The target is a DUF427 domain-containing protein.

Target sequence: MVTVSVKDTILAQSDKPVKLESSDYFPPESVNKDAFFESPTTYTCPWKGHATYYSANVNGATLPDVAWAYLQPKPAAAQIAGHFAFDKARHLYVSGVHYI

Starting nanobody, numbered sequentially along the chain: EVQLVESGGGVVQPGGSLRLSCAASGFTFSNYFMYWYRQAAGIERELIAAIDTEGDAWYVDSVKGRFTISRDNSENTMYLQMNSLRAEDTGLYYCARLVVTRRSGRRFGAIYYSWGQGTLVTVSS

The two are predicted to dock like this:
């Protein structure tokens, strides 16, 4: 069970997130979607395609650009389509991140 | 109503071939990436092949070289040609698409997989 949380709020939780490069990618059904809103931040990976970035509201606090997803990835990244990954470096104060 | 209907499953001997079809309706098929998943008994569904809107494909290593995904946008149909079938290929095969919606502005809509009913492939001697 891998859990991404901010204080006591779970943002995502999955028994088997997809590991790709240095990130855990959480299936869309495992993500607390109500916490997120789309950011104007963009990134294009040469082999994964366009990343959509998301910010989160947690207990009145805004966490900018904490997550990203490839909603229509290039075929080589098909296994992470619609999956959310989280920027671990921006969450030094985030506790409860657990890896299997 | 959005529908994905798989067909073409059956019983074959090891080394045999099957061609699966996924008939799609209720959405603009040519705008969507399409996926094949399979599920063996007691195991979670596994992504095995994907095809983008231009026909470029990805395969999981266990089927690469044996399976070919294709699509015919004029018939709203995706296919999976399965050759050199093995006992471990036995399972229920699903086609799928990722549904993405957005509310107005930057508000998040829904993201989920839409599935067909599945077609059974049994590889046995």
């Amino acid at each position: 069970m891998v859990t991404v949380s901010v204080k006591d709020t779970i943002l995502a939780q999955s028994d088997k997130p997809v590991k790709l490069e240095s990130s855990d990618y959480f299936p869309p059904e495992s993500v607390n979607k109500d916490a997120f809103f789309e950011s104007p931040t963009t990134y294009t990976c040469p082999w994964k395609g366009h990343a959509t970035y998301y910010s989160a509201n947690v207990n009145g606090a805004t966490l900018p650009d904490v997550a990203w997803a490839y909603l229509q990835p290039k075929p080589a990244a098909a296994q992470i389509a619609g999956h959310f990954a989280f920027d671990k470096a921006r969450h030094l104060y985030v506790s409860g991140v657990h890896y299997i | 109503e959005v529908q994905l209907v798989e067909s073409g499953g059956g019983v074959v001997q090891p080394g045999g071939s099957l061609r699966l079809s996924c008939a799609a309706s209720g959405f603009t098929f040519s705008n969507y990436f399409m996926y094949w998943y399979r599920q063996a008994a007691g195991i979670e569904r596994e992504l095995i092949a994907a095809i983008d809107t231009e026909g470029d494909a990805w395969y999981v290593d266990s089927v690469k070289g044996r399976f070919t995904i294709s699509r015919d946008n004029s018939e709203n149909t995706m296919y999976l040609q399965m050759n050199s079938l093995r006992a471990e290929d036995t399972g229920l095969y699903y086609c799928a698409r990722l549904v993405v919606t957005r509310r107005s502005g930057r508000r998040f809509g829904a993201i989920y997989y839409s599935w067909g009913q599945g077609t059974l492939v049994t590889v046995s001697s």

Every structure and effect on binding here is a computed estimate, presumably reasonable but never measured.

Q: The starting binder has no reliably modelled pose, so its contacts are unknown. What does Arg102Asn in its CDR3 do?

A: The predicted effect is negative, and the start remains the incumbent. The variant also lacks a dependable pose, so contacts offer no explanation.

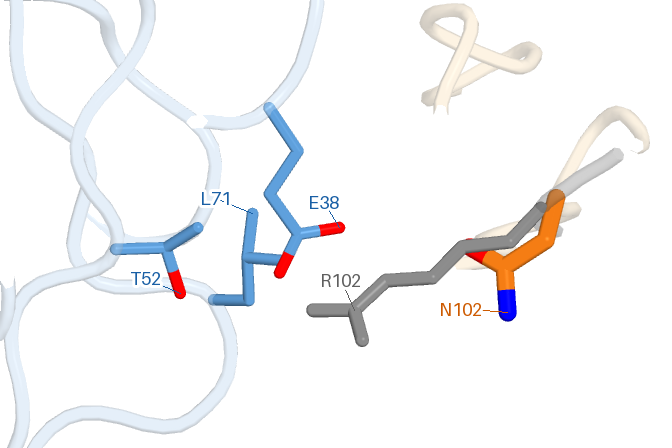
Arg102Asn is shown with the old side chain gray, the new one orange, and target Glu38, Thr52 and Leu71 blue. These views use one predicted model apiece and draw its polar contacts as dashes; the text follows the consensus of the predictions, so the two can differ.

Q: What about pairing Trp58Met in CDR2 with Arg106Asp in CDR3?

A: Together they have a negative predicted effect. The pose stays uncertain, and the lost aromatic ring cannot be judged apart from the charge reversal.

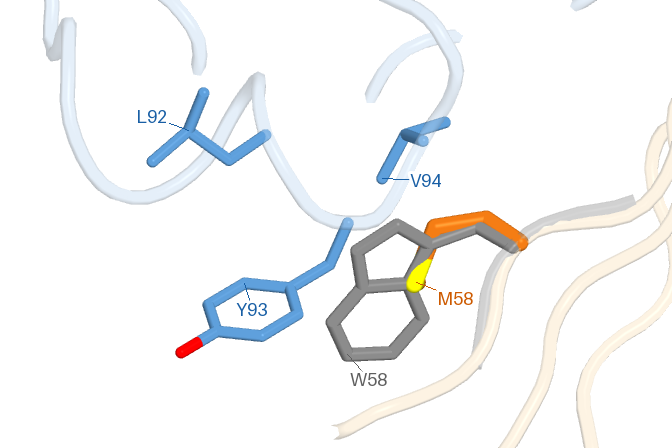
Trp58Met appears with target Leu92, Tyr93 and Val94, the old binder overlaid on the new pose.

Q: Ala57Glu in CDR2 and Val100Glu in CDR3 make small nonpolar residues acidic. How does this variant fare?

A: The prediction is negative. With no trustworthy placement on the target, neither edit can be singled out.

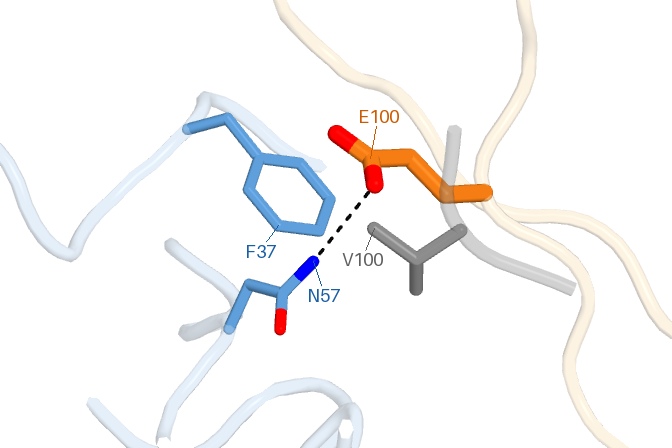
Val100Glu appears with target Phe37 and Asn57, the old binder overlaid on the new pose.

Q: Phe108His puts a smaller, more polar ring in CDR3. What follows?

A: A negative effect is predicted, and how the binder sits is still unresolved.

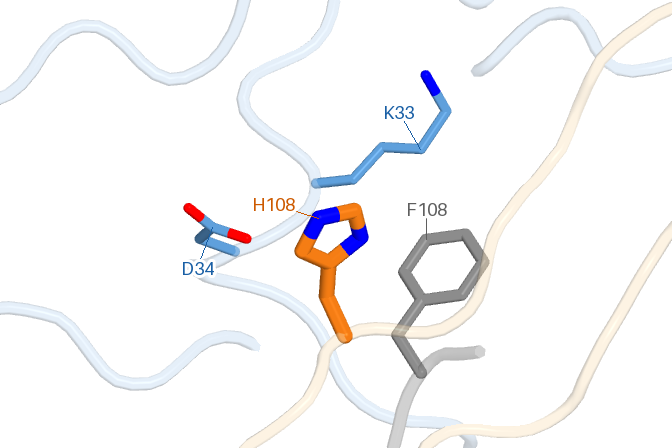
Phe108His appears with target Lys33 and Asp34, the old binder overlaid on the new pose.

Q: Leu98Met swaps a branched CDR3 side chain for a flexible one. What is the effect?

A: It is predicted to be negative, with no reliable contacts to say why.

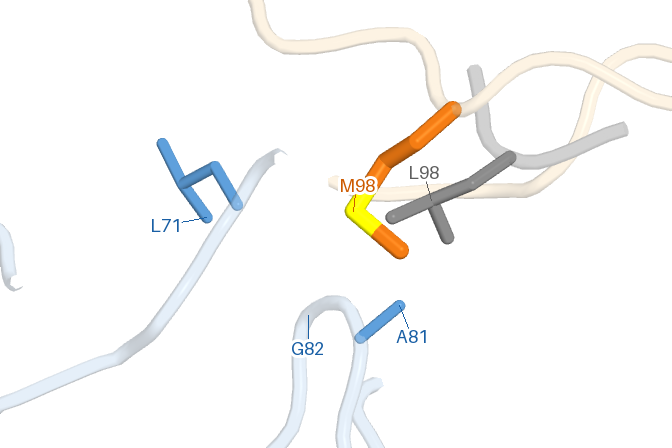
Leu98Met is drawn with target Leu71, Ala81 and Gly82.

Q: How does Arg102His in CDR3 compare with the incumbent?

A: Its predicted effect is negative, and the pose is unsettled. Both Asn and His give up arginine's reach and steady positive charge, so either property may matter.

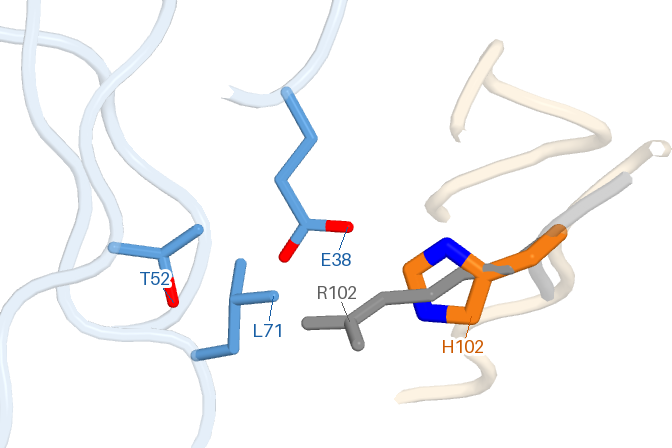
Arg102His is drawn with target Glu38, Thr52 and Leu71.

Q: Arg106Met keeps a long CDR3 side chain but removes its charge. What happens?

A: The computed effect is negative. Without a credible pose, the cause stays open.

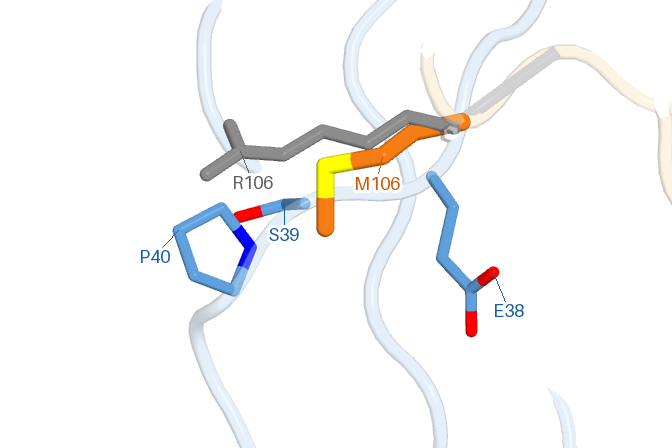
Arg106Met is drawn with target Glu38, Ser39 and Pro40.

Q: Ile111Tyr brings a hydroxyl-bearing ring into CDR3. How does it do?

A: The prediction comes out negative, again without interpretable contacts. The start is still the incumbent.

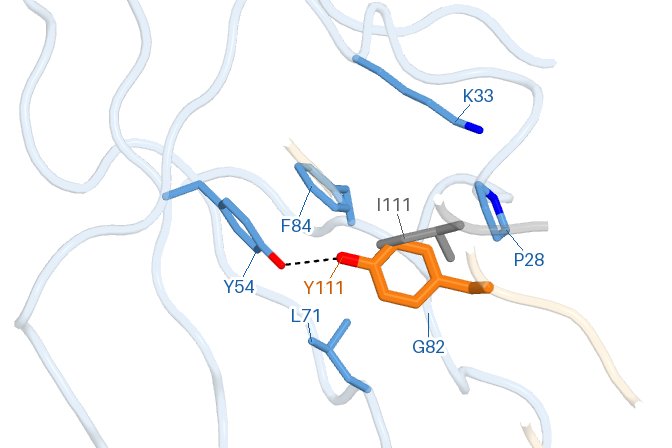
Ile111Tyr is drawn with target residues including Pro28, Lys33 and Phe84.

Q: Phe108Leu replaces a CDR3 ring with a branched aliphatic side chain. What results?

A: The predicted effect is large and positive, making this variant the incumbent. A well-defined pose emerges: binder Leu108 nestles against target Lys33, Phe36, Tyr54 and Phe84, and forms a backbone-to-backbone hydrogen bond with that Phe36. Leucine probably fits this largely aromatic patch better than the flat rings of Phe or His, letting the backbones meet.

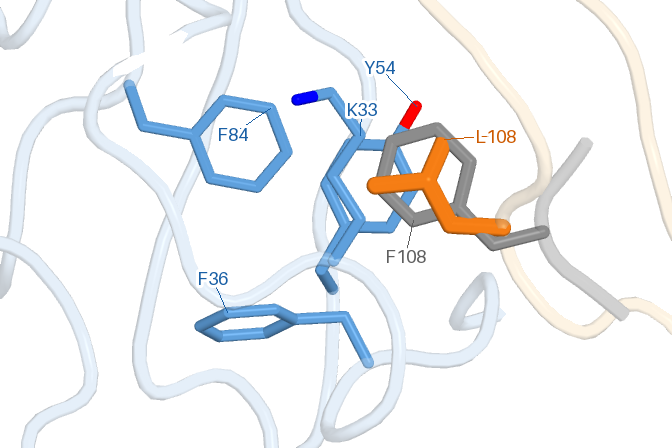
Phe108Leu is drawn with target Lys33, Phe36, Tyr54 and Phe84.

Q: CDR1 Tyr35 rests on target Ala78, while CDR2 Ala50 grazes target Pro75 and Ala78. What do Tyr35Phe and Ala50Lys do together?

A: They have a strongly negative predicted effect, and the pose becomes unreliable. A long, charged lysine may be hard to accommodate against this nonpolar loop, but the lost tyrosine hydroxyl could also be responsible.

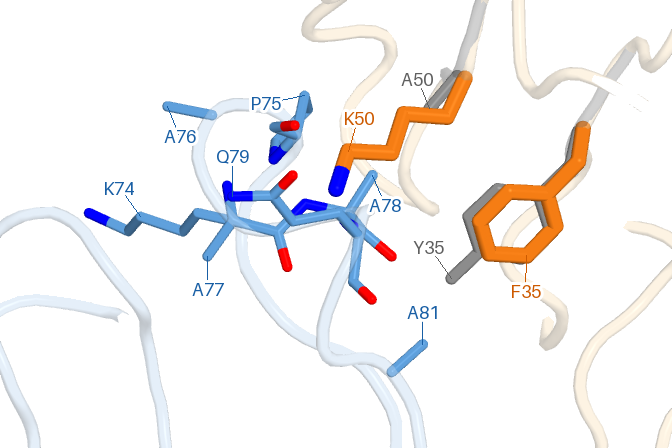
Ala50Lys and Tyr35Phe are overlaid on the earlier pose, with target Lys74 through Gln79 and Ala81.

Q: CDR3 Gly109 lightly brushes target Lys33. How does Gly109Ser fare?

A: The predicted effect is negative. Serine keeps that faint contact, while binder Tyr35 and Leu98 gain packing against target Ala81 and Gly82 respectively, and binder Tyr113 hydrogen-bonds to the target's Ala81 backbone. These gains do not explain the result. Perhaps the loop needs glycine's backbone freedom.

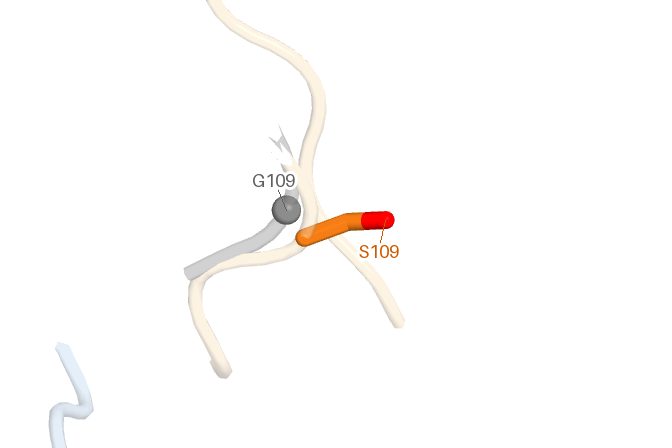
Gly109Ser is shown with no target residue near enough to draw.

Q: Binder Leu108 sits against target Lys33, Phe36, Tyr54 and Phe84. What does Leu108Met change?

A: The effect is computed to be negative. Methionine touches the same residues but loses the backbone hydrogen bond to target Phe36. Elsewhere, binder Phe33 loses its hydrogen bond to target Gln72, binder Arg102 its packing against target Glu38, and binder Arg103 its salt bridge to target Asp34, although contacts form at target Ala81 and Gly82. Leucine's compact, branched shape seems to seat CDR3 better than Met, Phe or His.

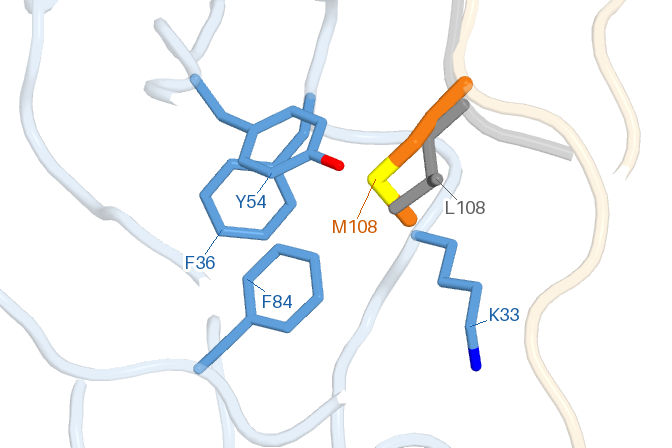
Leu108Met is drawn with target Lys33, Phe36, Tyr54 and Phe84.

Q: CDR1 Phe33 lies against target Gln72 and Pro73, its backbone hydrogen-bonded to that glutamine. What comes of Phe33Asn?

A: A large positive effect is predicted, and this variant becomes the incumbent. Asparagine keeps the bond and packing with target Gln72 and adds a hydrogen bond to the target's Pro73 backbone. Binder Asp56 now meets target Pro75, while binder Trp58 leaves target Ala76. A small amide likely suits this loop because it can satisfy exposed backbone, which a phenyl ring only covers.

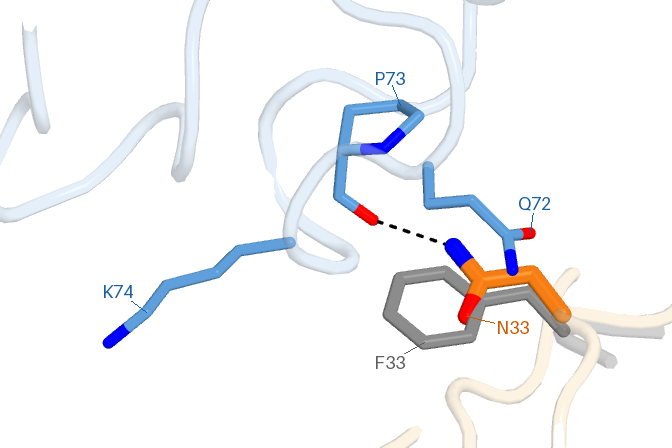
Phe33Asn is drawn with target Gln72, Pro73 and Lys74.

Q: Binder Asn33 hydrogen-bonds to target Gln72 and Pro73. What does Asn33Tyr do?

A: The prediction is strongly negative. Tyrosine leans on both residues without those bonds. Hydrogen bonds from binder Asn31 to target Gln72 and binder Arg106 to target Glu38 also disappear, and the packing changes at binder Asp56 and Trp58 reverse. As with Phe, a bulky ring apparently prevents a close polar fit, and the hydroxyl is no substitute.

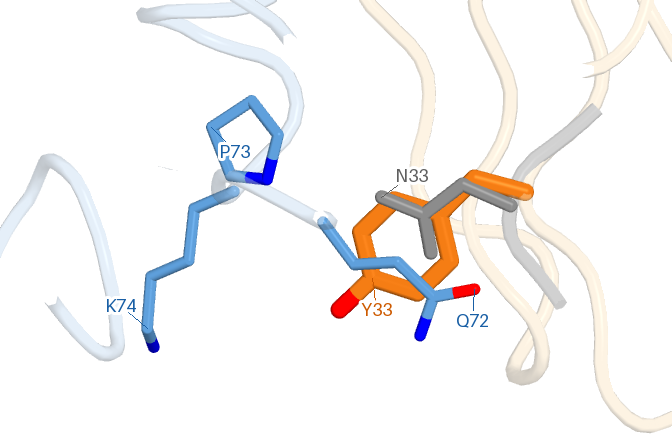
Asn33Tyr is drawn with target Gln72, Pro73 and Lys74.

Q: CDR2 Ala57 only skims target Pro75. What about Ala57Thr?

A: The predicted effect is about neutral, so the incumbent stays. Threonine is equally peripheral, which may explain the tolerance, though binder Trp58 regains target Ala76.

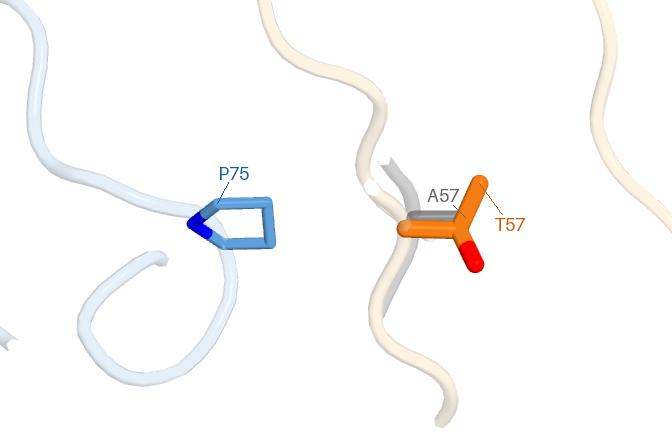
Ala57Thr is drawn with target Pro75.

Q: CDR2 Trp58 covers target Pro75 and Ala78, and CDR3 Tyr113 just reaches target Ala81. How do Trp58Ile and Tyr113Met fare together?

A: The prediction is essentially unchanged, and neither edit is kept. Binder Ile58 contacts target Pro75 and Ala76, binder Met113 remains marginal, and binder Leu98 meets target Gly82. Other hydrophobic residues seem acceptable here, unless opposing effects cancel.

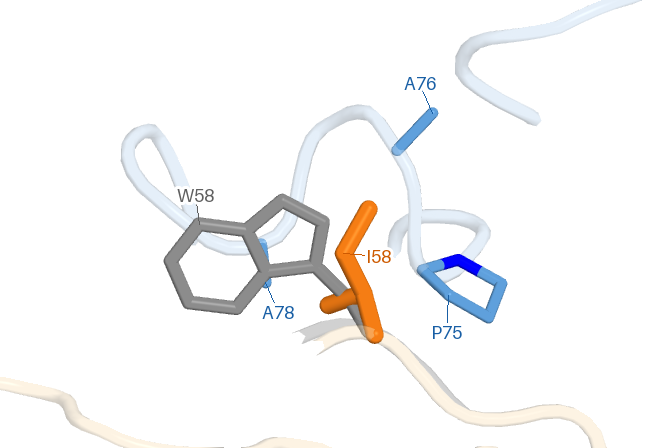
Trp58Ile is drawn with target Pro75, Ala76 and Ala78.

Q: CDR1 Asn31 makes a backbone hydrogen bond to target Gln72. What is the effect of Asn31Ser?

A: It is predicted to be roughly neutral, leaving the incumbent in place. Serine keeps the bond, presumably because a backbone contact depends little on the side chain.

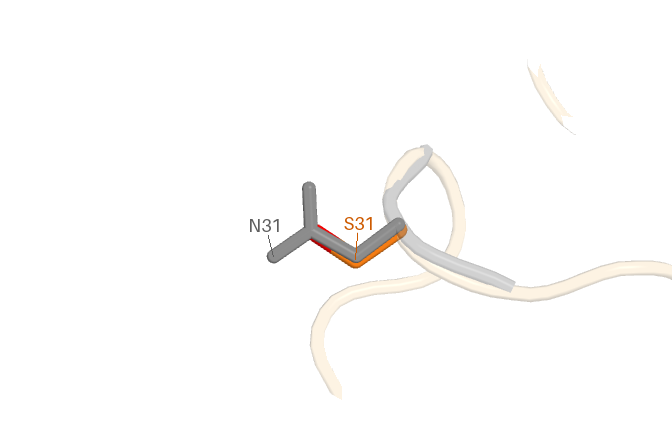
Asn31Ser is shown with no target residue near enough to draw.

Q: In CDR3, Ile111 contacts target Pro28, Lys33 and Phe84, while Tyr113 grazes target Ala81. What do Ile111Leu and Tyr113Phe do?

A: Their predicted effect is positive, and both join the incumbent. Binder Leu111 keeps the same partners, and binder Phe113 settles against target Pro28 and Ala81. Binder Tyr35 and Leu98 also gain target Ala81 and Gly82 respectively. Snugger nonpolar packing is a plausible reason, but neither edit can be credited alone.

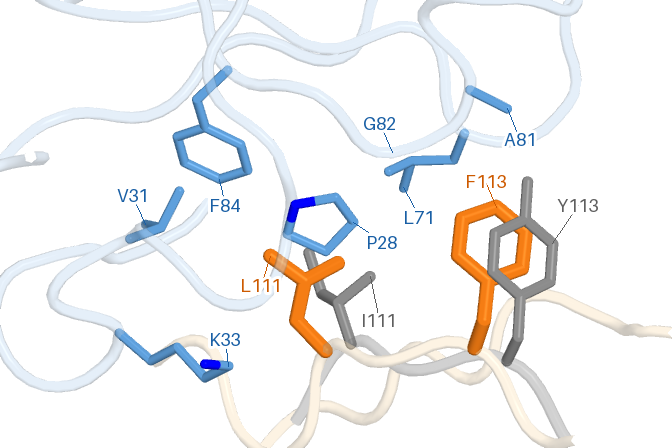
Ile111Leu and Tyr113Phe are drawn with target residues including Pro28, Lys33, Ala81 and Phe84.

The best design carries Phe33Asn, Phe108Leu, Ile111Leu and Tyr113Phe, with a large positive predicted effect relative to the start.

Final sequence: EVQLVESGGGVVQPGGSLRLSCAASGFTFSNYNMYWYRQAAGIERELIAAIDTEGDAWYVDSVKGRFTISRDNSENTMYLQMNSLRAEDTGLYYCARLVVTRRSGRRLGALYFSWGQGTLVTVSS

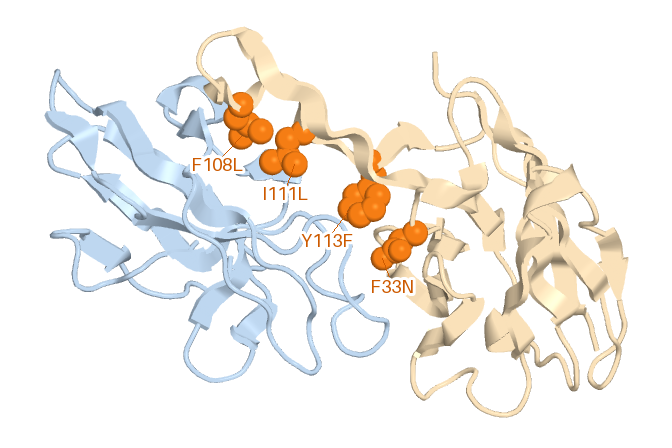
The final complex has the target pale blue, the binder pale orange, and side chains differing from the start as orange spheres.

Against this target, the predictions chiefly favor leucine at binder position 108, on the patch around target Phe36, Tyr54 and Phe84, and asparagine at binder position 33, hydrogen-bonded to target Gln72 and Pro73. They also favor the nonpolar pair of binder Leu111 and Phe113 around target Pro28.

In the modelled interface, binder Tyr35, Leu47, Trp58, Leu98 and Val100 add hydrophobic packing along the target stretch from Leu71 to Gly82. Binder Arg102, Arg103 and framework Glu44 form salt bridges with target Glu38, Asp34 and Lys16 respectively, and binder Arg106 pairs its backbone with target Glu38.

The predictions favor keeping binder Arg102, Arg106, Leu98 and Gly109, while tolerating serine at binder position 31 and threonine at 57. On the binder, they argue against aromatic rings at 33 or 108, methionine at 108, tyrosine at 111 (tested only in the starting design), and Ala50Lys combined with Tyr35Phe.